The target is a glutaredoxin family protein from a Gammaproteobacteria bacterium, and the sequence shown may be just one domain of it.

Target sequence: MASFWFSSLNKLILLTGKDCPLCDKAKSLFAEIDIGQLKLEELDIYSKRLYLDKYWDKIPVVLLQEKELCWPFESKDILEILDRNIKEI

The binder is a nanobody with this starting sequence: QVQLVESGGGSVQAGGSLRLSCAASGYTDSIGFMAWFRQAPGKGDERVAVIFIRGGSTNYADSVKGRFTISQDNAKNTVYLQMNSLKPEDTALYYCASGGPPHSEYRSINWGQGTQVTVSS

Modelled complex:
């Protein structure tokens, strides 16, 4: 049960970085949708080695639990992972 | 391919200063950023500072702001970390990272081996 707690019951993560116009576009997509009780957290990929090793050339990336949504994506793609996550909980 | 070699580590008393160097060799024209990380025993990696090579912009961990300065010398393909007002909690293995433009399909981040910094009370 502890592993589900650490896999972010409450967080929708947007991985971003400096000088990233696509990240700005991803942020504007979140303004168009209702993420419910989840909290959007923007994380800088340069702040952690794990993010650099895995995602530095893929930003913007949306993370929810074990799911990854890499650019390109639209609001509908975000809503789809949110809907799937609700049904699995 | 880029190789990174750190130097300048050592032992110093609290309040002292050290200057670390990270020398890059190989295909250095592709470098877009260089960063310093540190790892203390029993702790995860902490990003200490990053410099974006073309624009020269920098960012620092809150724990080192005002004490540490990252800088570059493009003629030597070297990045420095000037560490002033050192504290025992700065004791760690310091290592550098670099990466290129994000459009490379299989590019990875390059990591150095590190240089030890020990700050005694």
């Amino acid at each position: 049960m502890a592993s589900f707690w650490f896999s972010s019951l409450n967080k929708l993560i947007l991985l971003t970085g400096k000088d990233c116009p696509l990240c700005d576009k991803a942020k504007s997509l979140f303004a168009e949708i209702d993420i419910g009780q989840l909290k959007l957290e923007e994380l800088d990929i340069y702040s952690k080695r794990l993010y650099l090793d895995k995602y530095w050339d893929k930003i913007p990336v949306v993370l929810l639990q074990e799911k990854e949504l890499c650019w390109p994506f639209e609001s509908k793609d975000i809503l789809e992972i949110l809907d799937r996550n609700i049904k699995e909980i | 391919q880029v190789q990174l070699v750190e130097s300048g580590g050592g032992s110093v008393q609290a309040g002292g200063s050290l200057r670390l160097s990270c020398a890059a060799s190989g295909y250095t024209d592709s470098i877009g950023f260089m960063a310093w990380f540190r790892q203390a025993p029993g702790k995860g990696d902490e990003r200490v500072a990053v410099i974006f090579i073309r624009g020269g912009s920098t960012n620092y961990a809150d724990s080192v702001k005002g004490r540490f300065t990252i800088s570059q010398d493009n003629a030597k393909n070297t990045v420095y970390l000037q560490m002033n007002s050192l504290k025992p909690e700065d004791t760690a293995l310091y290592y550098c990272a670099s990466g290129g433009p994000p459009h490379s399909e299989y590019r990875s981040i390059n990591w150095g081996q590190g240089t030890q910094v020990t700050v005694s009370s």

The site on the target spans loop residues G17 to C20, Y46 to K48, W56 to I59 and W71, along with D44 in a strand and L22, R49, L52 and D53 in helices. Numbering runs sequentially along each chain, without an antibody scheme. All structures and binding effects here are computed predictions, not measurements. Every substitution is in the binder, and each variant is compared with the parent sequence, the best design so far.

Problem. What does F33G in CDR1 do to the starting design?

Solution. Predicted binding is improved, and the variant becomes the parent sequence. F33 lies against target Y46 and L52, whereas G33 makes a backbone hydrogen bond to Y46. Binder A35 and V50 now also meet Y46, and binder R47 gains a salt bridge to target D44, although binder W111 loses its hydrogen bond to target D53. Removing the ring probably lets the tyrosine settle closer to the nanobody.

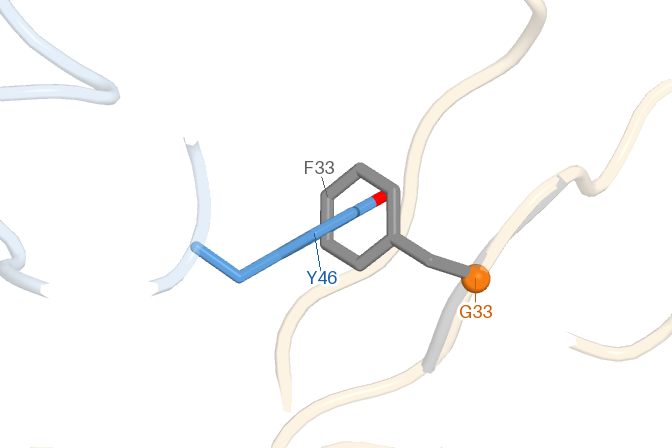
F33G near target Y46, with the old binder laid onto the new pose; close-ups show the old side chain gray, the new one orange and target residues blue. Here and below, any dashes link polar atoms that lie close in one sampled model; only those that persist from model to model count as bonds in the text.

Problem. How does G100R in CDR3 fare?

Solution. Computed binding goes down, so G100 stays. Arginine only grazes target W56, as glycine does, and binder P102 loses contact with target C20. The long side chain may shift the loop without finding a partner.

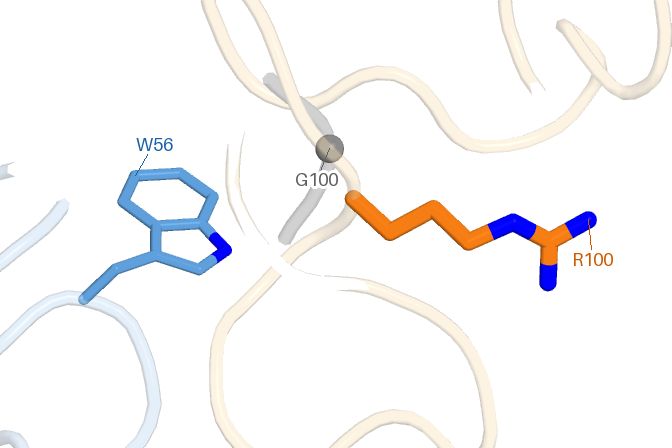
G100R beside target W56.

Problem. What follows from F52S in CDR2?

Solution. Predicted affinity decreases sharply, and the parent sequence is kept. F52 rests against target K18, D44 and Y46, but the serine variant cannot be placed reliably. A small polar group presumably cannot replace the ring's broad packing surface.

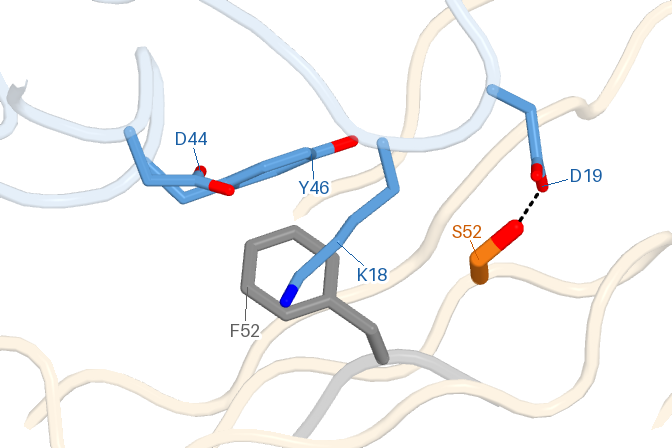
F52S with target K18, D19, D44 and Y46.

Problem. What happens when R54L in CDR2 is paired with A97S in CDR3?

Solution. The modelled interface deteriorates severely, and neither substitution is retained. In the parent sequence, R54 forms a salt bridge with target D19, while A97 brushes target Y46 and L52. The variant has no dependable pose. Leucine cannot pair with an acid, a plausible cost, but the two effects are not separated.

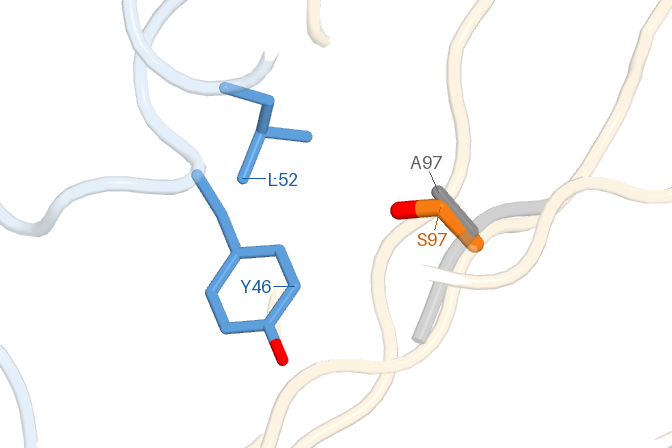
A97S near target Y46 and L52, with the variant laid onto the earlier design's pose.

Problem. What is the effect of R107Y in CDR3?

Solution. Predicted binding is essentially unchanged, and R107 remains. Tyrosine lies against target W56, which arginine only skims. Aromatic rings often pack well together, but this added contact brings no clear benefit.

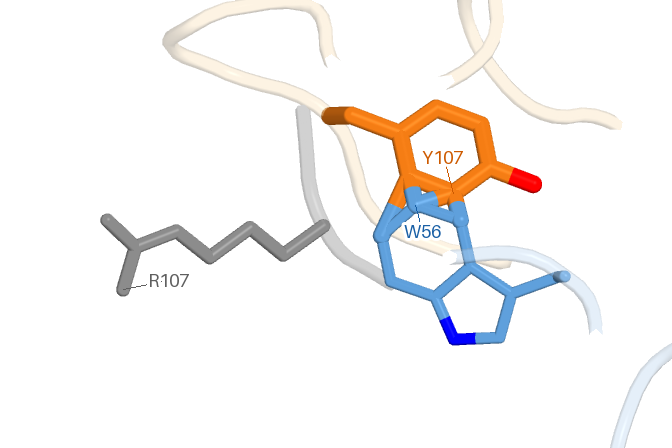
R107Y beside target W56.

Problem. How do S57W in CDR2 and G100T in CDR3 perform together?

Solution. Predicted affinity increases, and both enter the parent sequence. S57 hardly reaches target K18, whereas W57 covers K18 and D44. T100 lightly touches target D19 as well as W56. Binder F52 extends to target G17 and D19, and binder R47 to Y46, while binder D45 and I109 lose their packing with target R49 and L52, respectively. The broad indole suits the lysine's hydrocarbon stem, though neither substitution is tested alone.

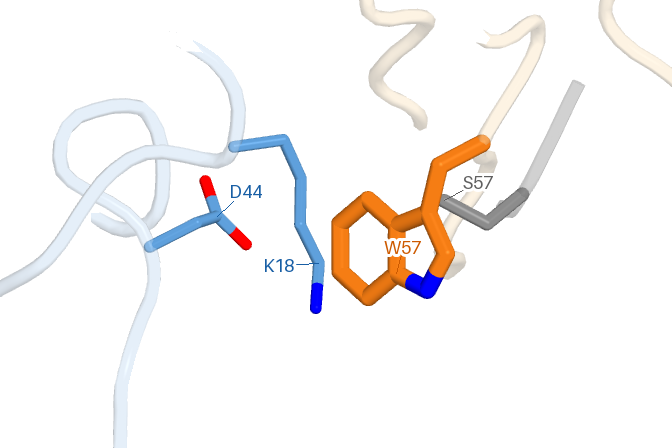
S57W with target K18 and D44.

Problem. What comes of combining P102R and I109T, both in CDR3?

Solution. Computed binding goes down steeply, so the pair is discarded. P102 sits against target W56 and I59, and I109 against W56; afterwards the binder's position is uncertain. Both substitutions put polar groups on a hydrophobic patch, and either could be responsible.

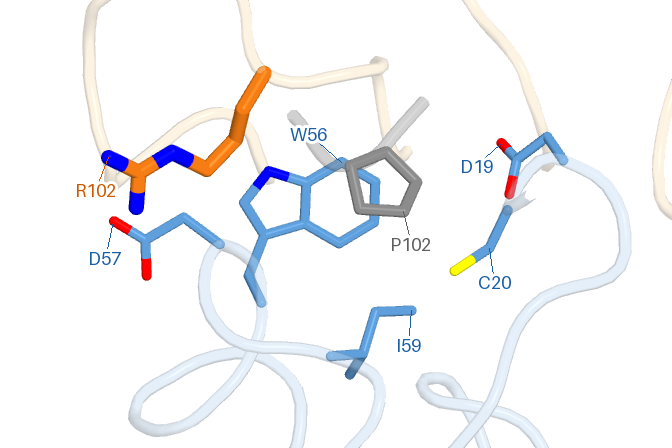
P102R amid target D19, C20, W56, D57 and I59, with the variant laid onto the earlier design's pose.

Problem. How does a variant with V50F in CDR2 and H103L in CDR3 compare?

Solution. Predicted binding is greatly reduced, and the parent sequence stands. V50 contacts target Y46, while H103 lies along target L22 and K58 and hydrogen-bonds to the I59 backbone. No trustworthy pose emerges for the variant. Phenylalanine may crowd the tyrosine, and leucine has no side-chain group for hydrogen bonding.

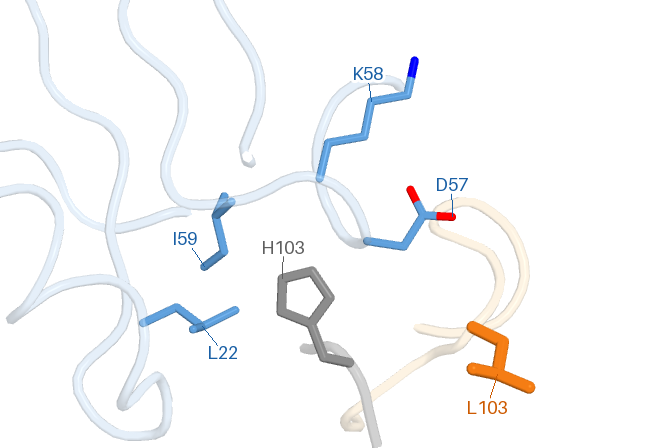
H103L near target L22, D57, K58 and I59, with the variant laid onto the earlier design's pose.

Problem. What do A97K and T100H do in CDR3?

Solution. The pair is predicted to impair binding severely and is dropped. A97 only brushes target L52, and T100 skims D19 and W56. With the larger residues, no reliable complex is found. Light contact need not mean spare room, and a charged lysine may be hard to accommodate near L52.

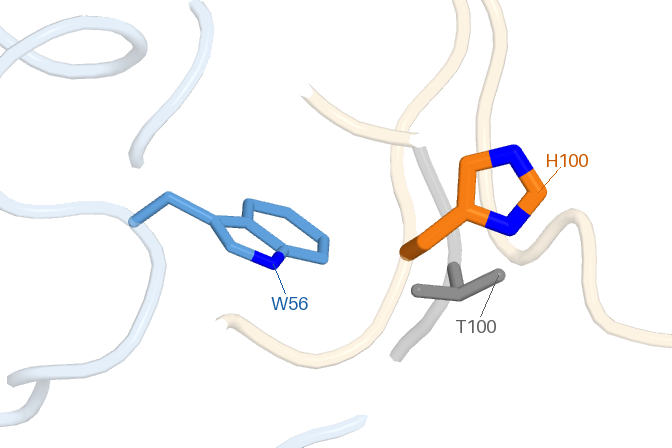
T100H near target W56, with the variant laid onto the earlier design's pose.

Problem. What results from G33R in CDR1 with P102E in CDR3?

Solution. The modelled interface deteriorates badly, leaving the parent sequence in place. G33 provides the backbone bond to target Y46, and P102 provides nonpolar contact with W56 and I59. The variant's pose is unresolved. Charge seems ill suited to either spot, though their shares of the loss are unknown.

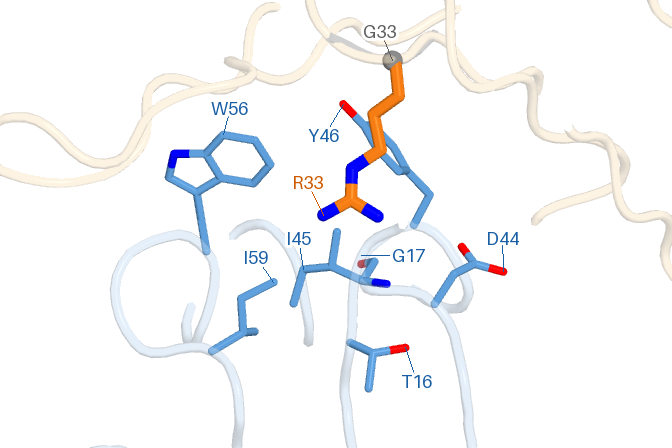
G33R among target T16, G17, D44, I45, Y46, W56 and I59, with the variant laid onto the earlier design's pose.

Problem. How does G32Y in CDR1 fare alongside H103N in CDR3?

Solution. Predicted affinity decreases greatly, and both are set aside. G32 just reaches target D19, while H103 engages L22, K58 and the I59 backbone. The variant cannot be positioned with confidence. Asparagine can hydrogen-bond but lacks histidine's ring; equally, tyrosine may not fit in place of glycine.

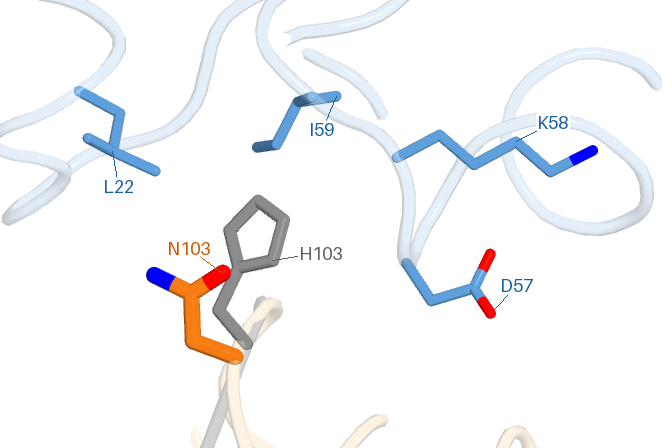
H103N with target L22, D57, K58 and I59.

Problem. What is the effect of G33V in CDR1 plus S98N in CDR3?

Solution. Computed binding goes far down, so neither is kept. G33 bonds to target Y46 through its backbone, and S98 grazes the same residue. The variant lacks a credible pose, perhaps because both substitutions add bulk around that tyrosine.

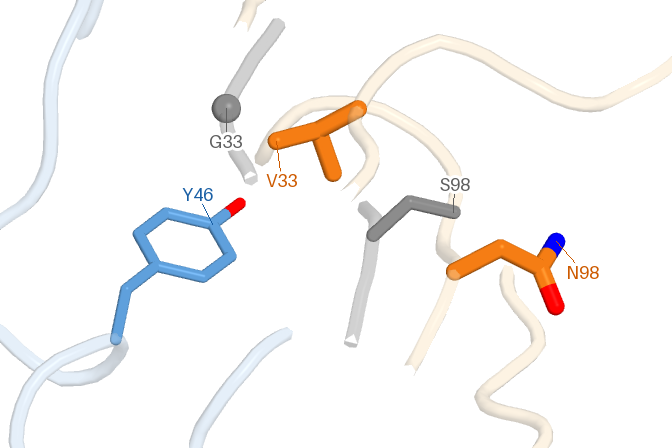
G33V and S98N around target Y46.

Problem. What happens with W57S in CDR2 and T100H in CDR3?

Solution. Predicted binding is reduced, and W57 and T100 stay. Serine gives up tryptophan's packing with target K18 and D44, only grazing K18, while H100 keeps a faint contact with W56 but not D19. Binder F52 withdraws from target G17 and D19, and binder R47 from Y46, although the salt bridge from binder R54 to D19 and the contact of binder I109 with L52 return.

This supports a role for W57 without isolating it. Since H100 still permits a pose here, A97K is the likelier cause of the earlier loss with that pair.

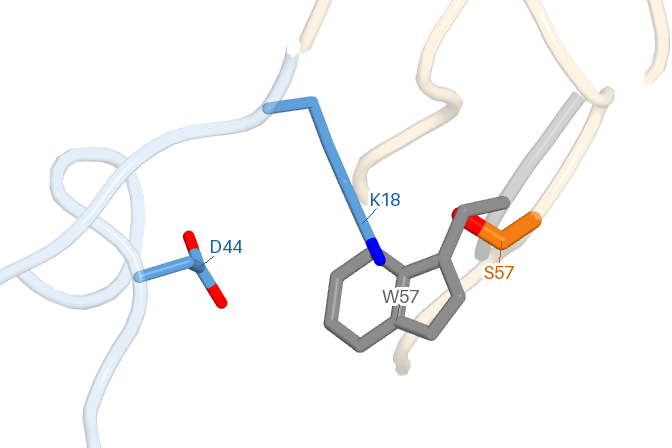
W57S with target K18 and D44.

Problem. What do F52I in CDR2 and G99Q in CDR3 do together?

Solution. They are predicted to impair binding heavily and are not carried forward. F52 spans target G17, K18, D19, D44 and Y46, and G99 makes a backbone hydrogen bond to Y46. The variant has no convincing placement. Isoleucine is hydrophobic but lacks a flat face, and glutamine may disturb the close backbone approach.

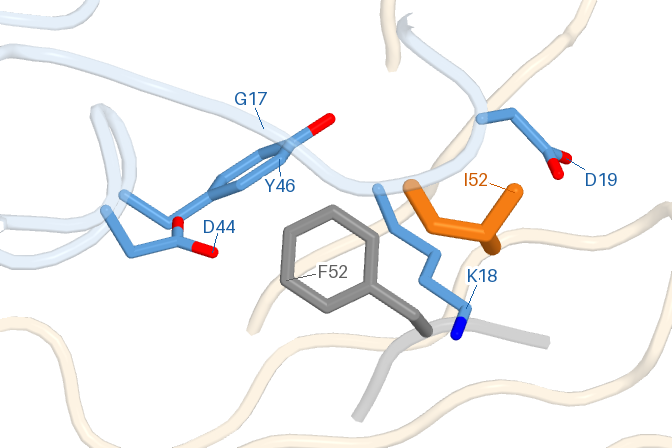
F52I with target G17, K18, D19, D44 and Y46.

Problem. How does G32D in CDR1 combine with P101Y in CDR3?

Solution. Predicted binding is sharply reduced, and the parent sequence is retained. G32 brushes target D19 and P101 rests against it; the variant yields no dependable pose. The new aspartate may repel D19, or replacing proline may reshape CDR3.

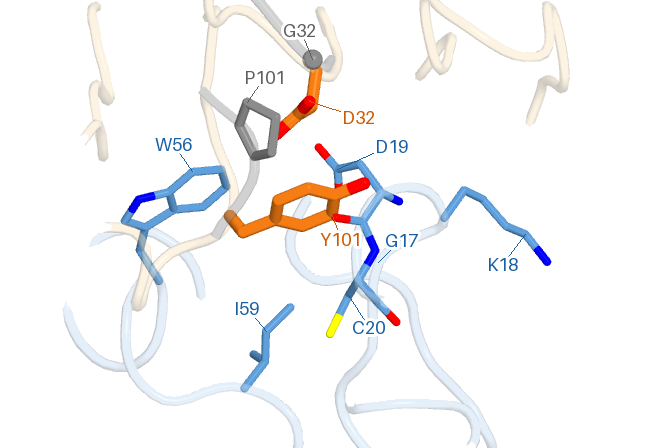
P101Y and G32D near target G17, K18, D19, C20, W56 and I59, with the variant laid onto the earlier design's pose.

Problem. What follows from D29Y in CDR1 and G55S in CDR2?

Solution. The modelled interface improves, and this variant becomes the parent sequence. Position 29 has no consistent target contact before or after. G55 has none either, but S55 hydrogen-bonds to target D19 through both backbone and side chain. Binder R54 gains packing with D19 as binder F52 and P101 lose it, and binder I109 regains target L52. A hydroxyl suits a carboxylate, making serine the likelier contributor, but an indirect effect of Y29 remains possible.

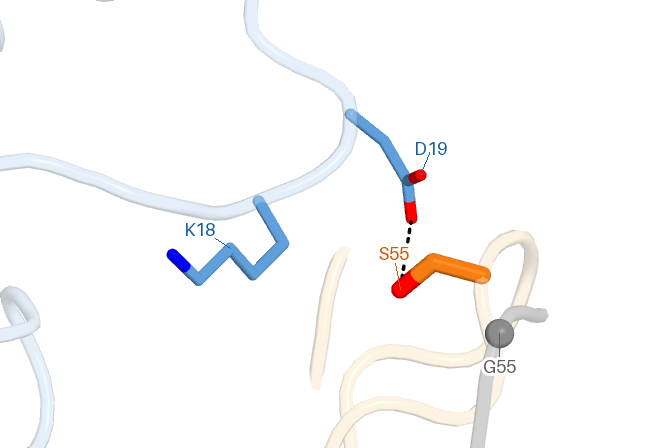
G55S with target K18 and D19.

Problem. What does G33L in CDR1 do on its own?

Solution. Predicted affinity decreases steeply, so G33 stays. Glycine's backbone bonds to target Y46, whereas the leucine variant cannot be placed reliably. A side chain here probably obstructs the close fit around the tyrosine.

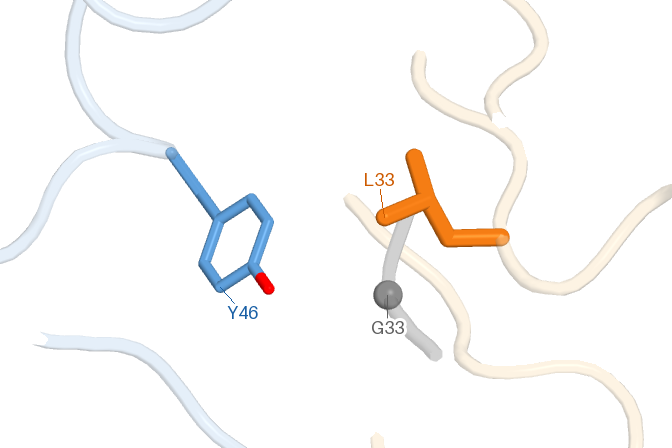
G33L beside target Y46.

Problem. And what does G33S do at the same position?

Solution. Computed binding goes down by a large margin, and glycine is kept. Yet S33 preserves the backbone bond to target Y46 and adds side-chain hydrogen bonding and packing with it. Binder F37 gains contact with Y46 and loses target K48. These contacts do not explain so large a drop, although even a small side chain may strain the fit.

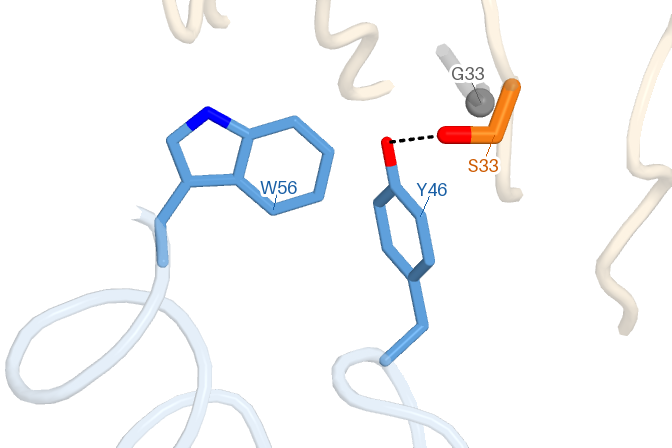
G33S with target Y46 and W56.

The best design overall carries D29Y, F33G, G55S, S57W and G100T. Its predicted binding is greatly improved over the start, and its interface is modelled with confidence.

Final sequence: QVQLVESGGGSVQAGGSLRLSCAASGYTYSIGGMAWFRQAPGKGDERVAVIFIRSGWTNYADSVKGRFTISQDNAKNTVYLQMNSLKPEDTALYYCASGTPPHSEYRSINWGQGTQVTVSS

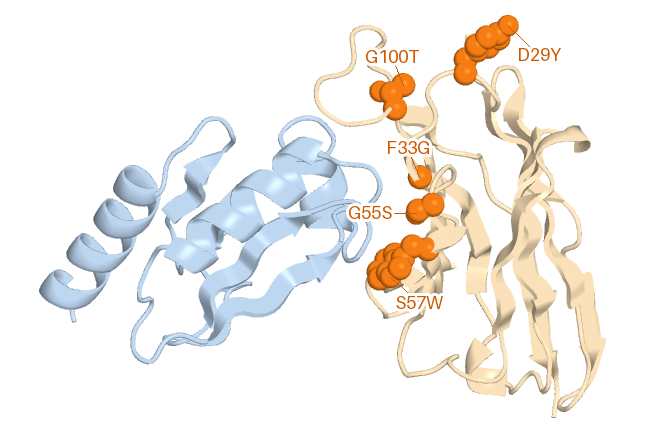
The whole final complex, with the target pale blue, the binder pale orange and side chains that differ from the start as orange spheres.

The predictions favor a binder that makes room for target Y46. Glycine at binder position 33 outperforms every alternative tried and, like G99, offers a backbone hydrogen bond, while A35, V50 and F52 surround the ring. At the target's G17 to D19 loop, the favored arrangement has aromatic F52 and W57 against K18 and neighboring D44, with R54 and the small polar S55 meeting D19.

In CDR3, the models favor nonpolar P102 against target C20 and I59, nonpolar I109 against L52 and W56, and H103 for both packing and a hydrogen bond to the I59 backbone. Binder framework residues F37, Y95 and W111 cover the area around target R49 and L52. Binder D45, R47 and R107 form salt bridges with target R49, D44 and D57, respectively, though tyrosine serves about as well at 107.

The clearest things to avoid, by these predictions, are a side chain at binder position 33, serine in place of F52, and arginine at 100. Paired substitutions give less certain warnings against bulk at 32, 50 and 97 to 99, charge at 102, and replacing R54, P101, H103 or I109. Added contacts alone do not ensure better predicted binding.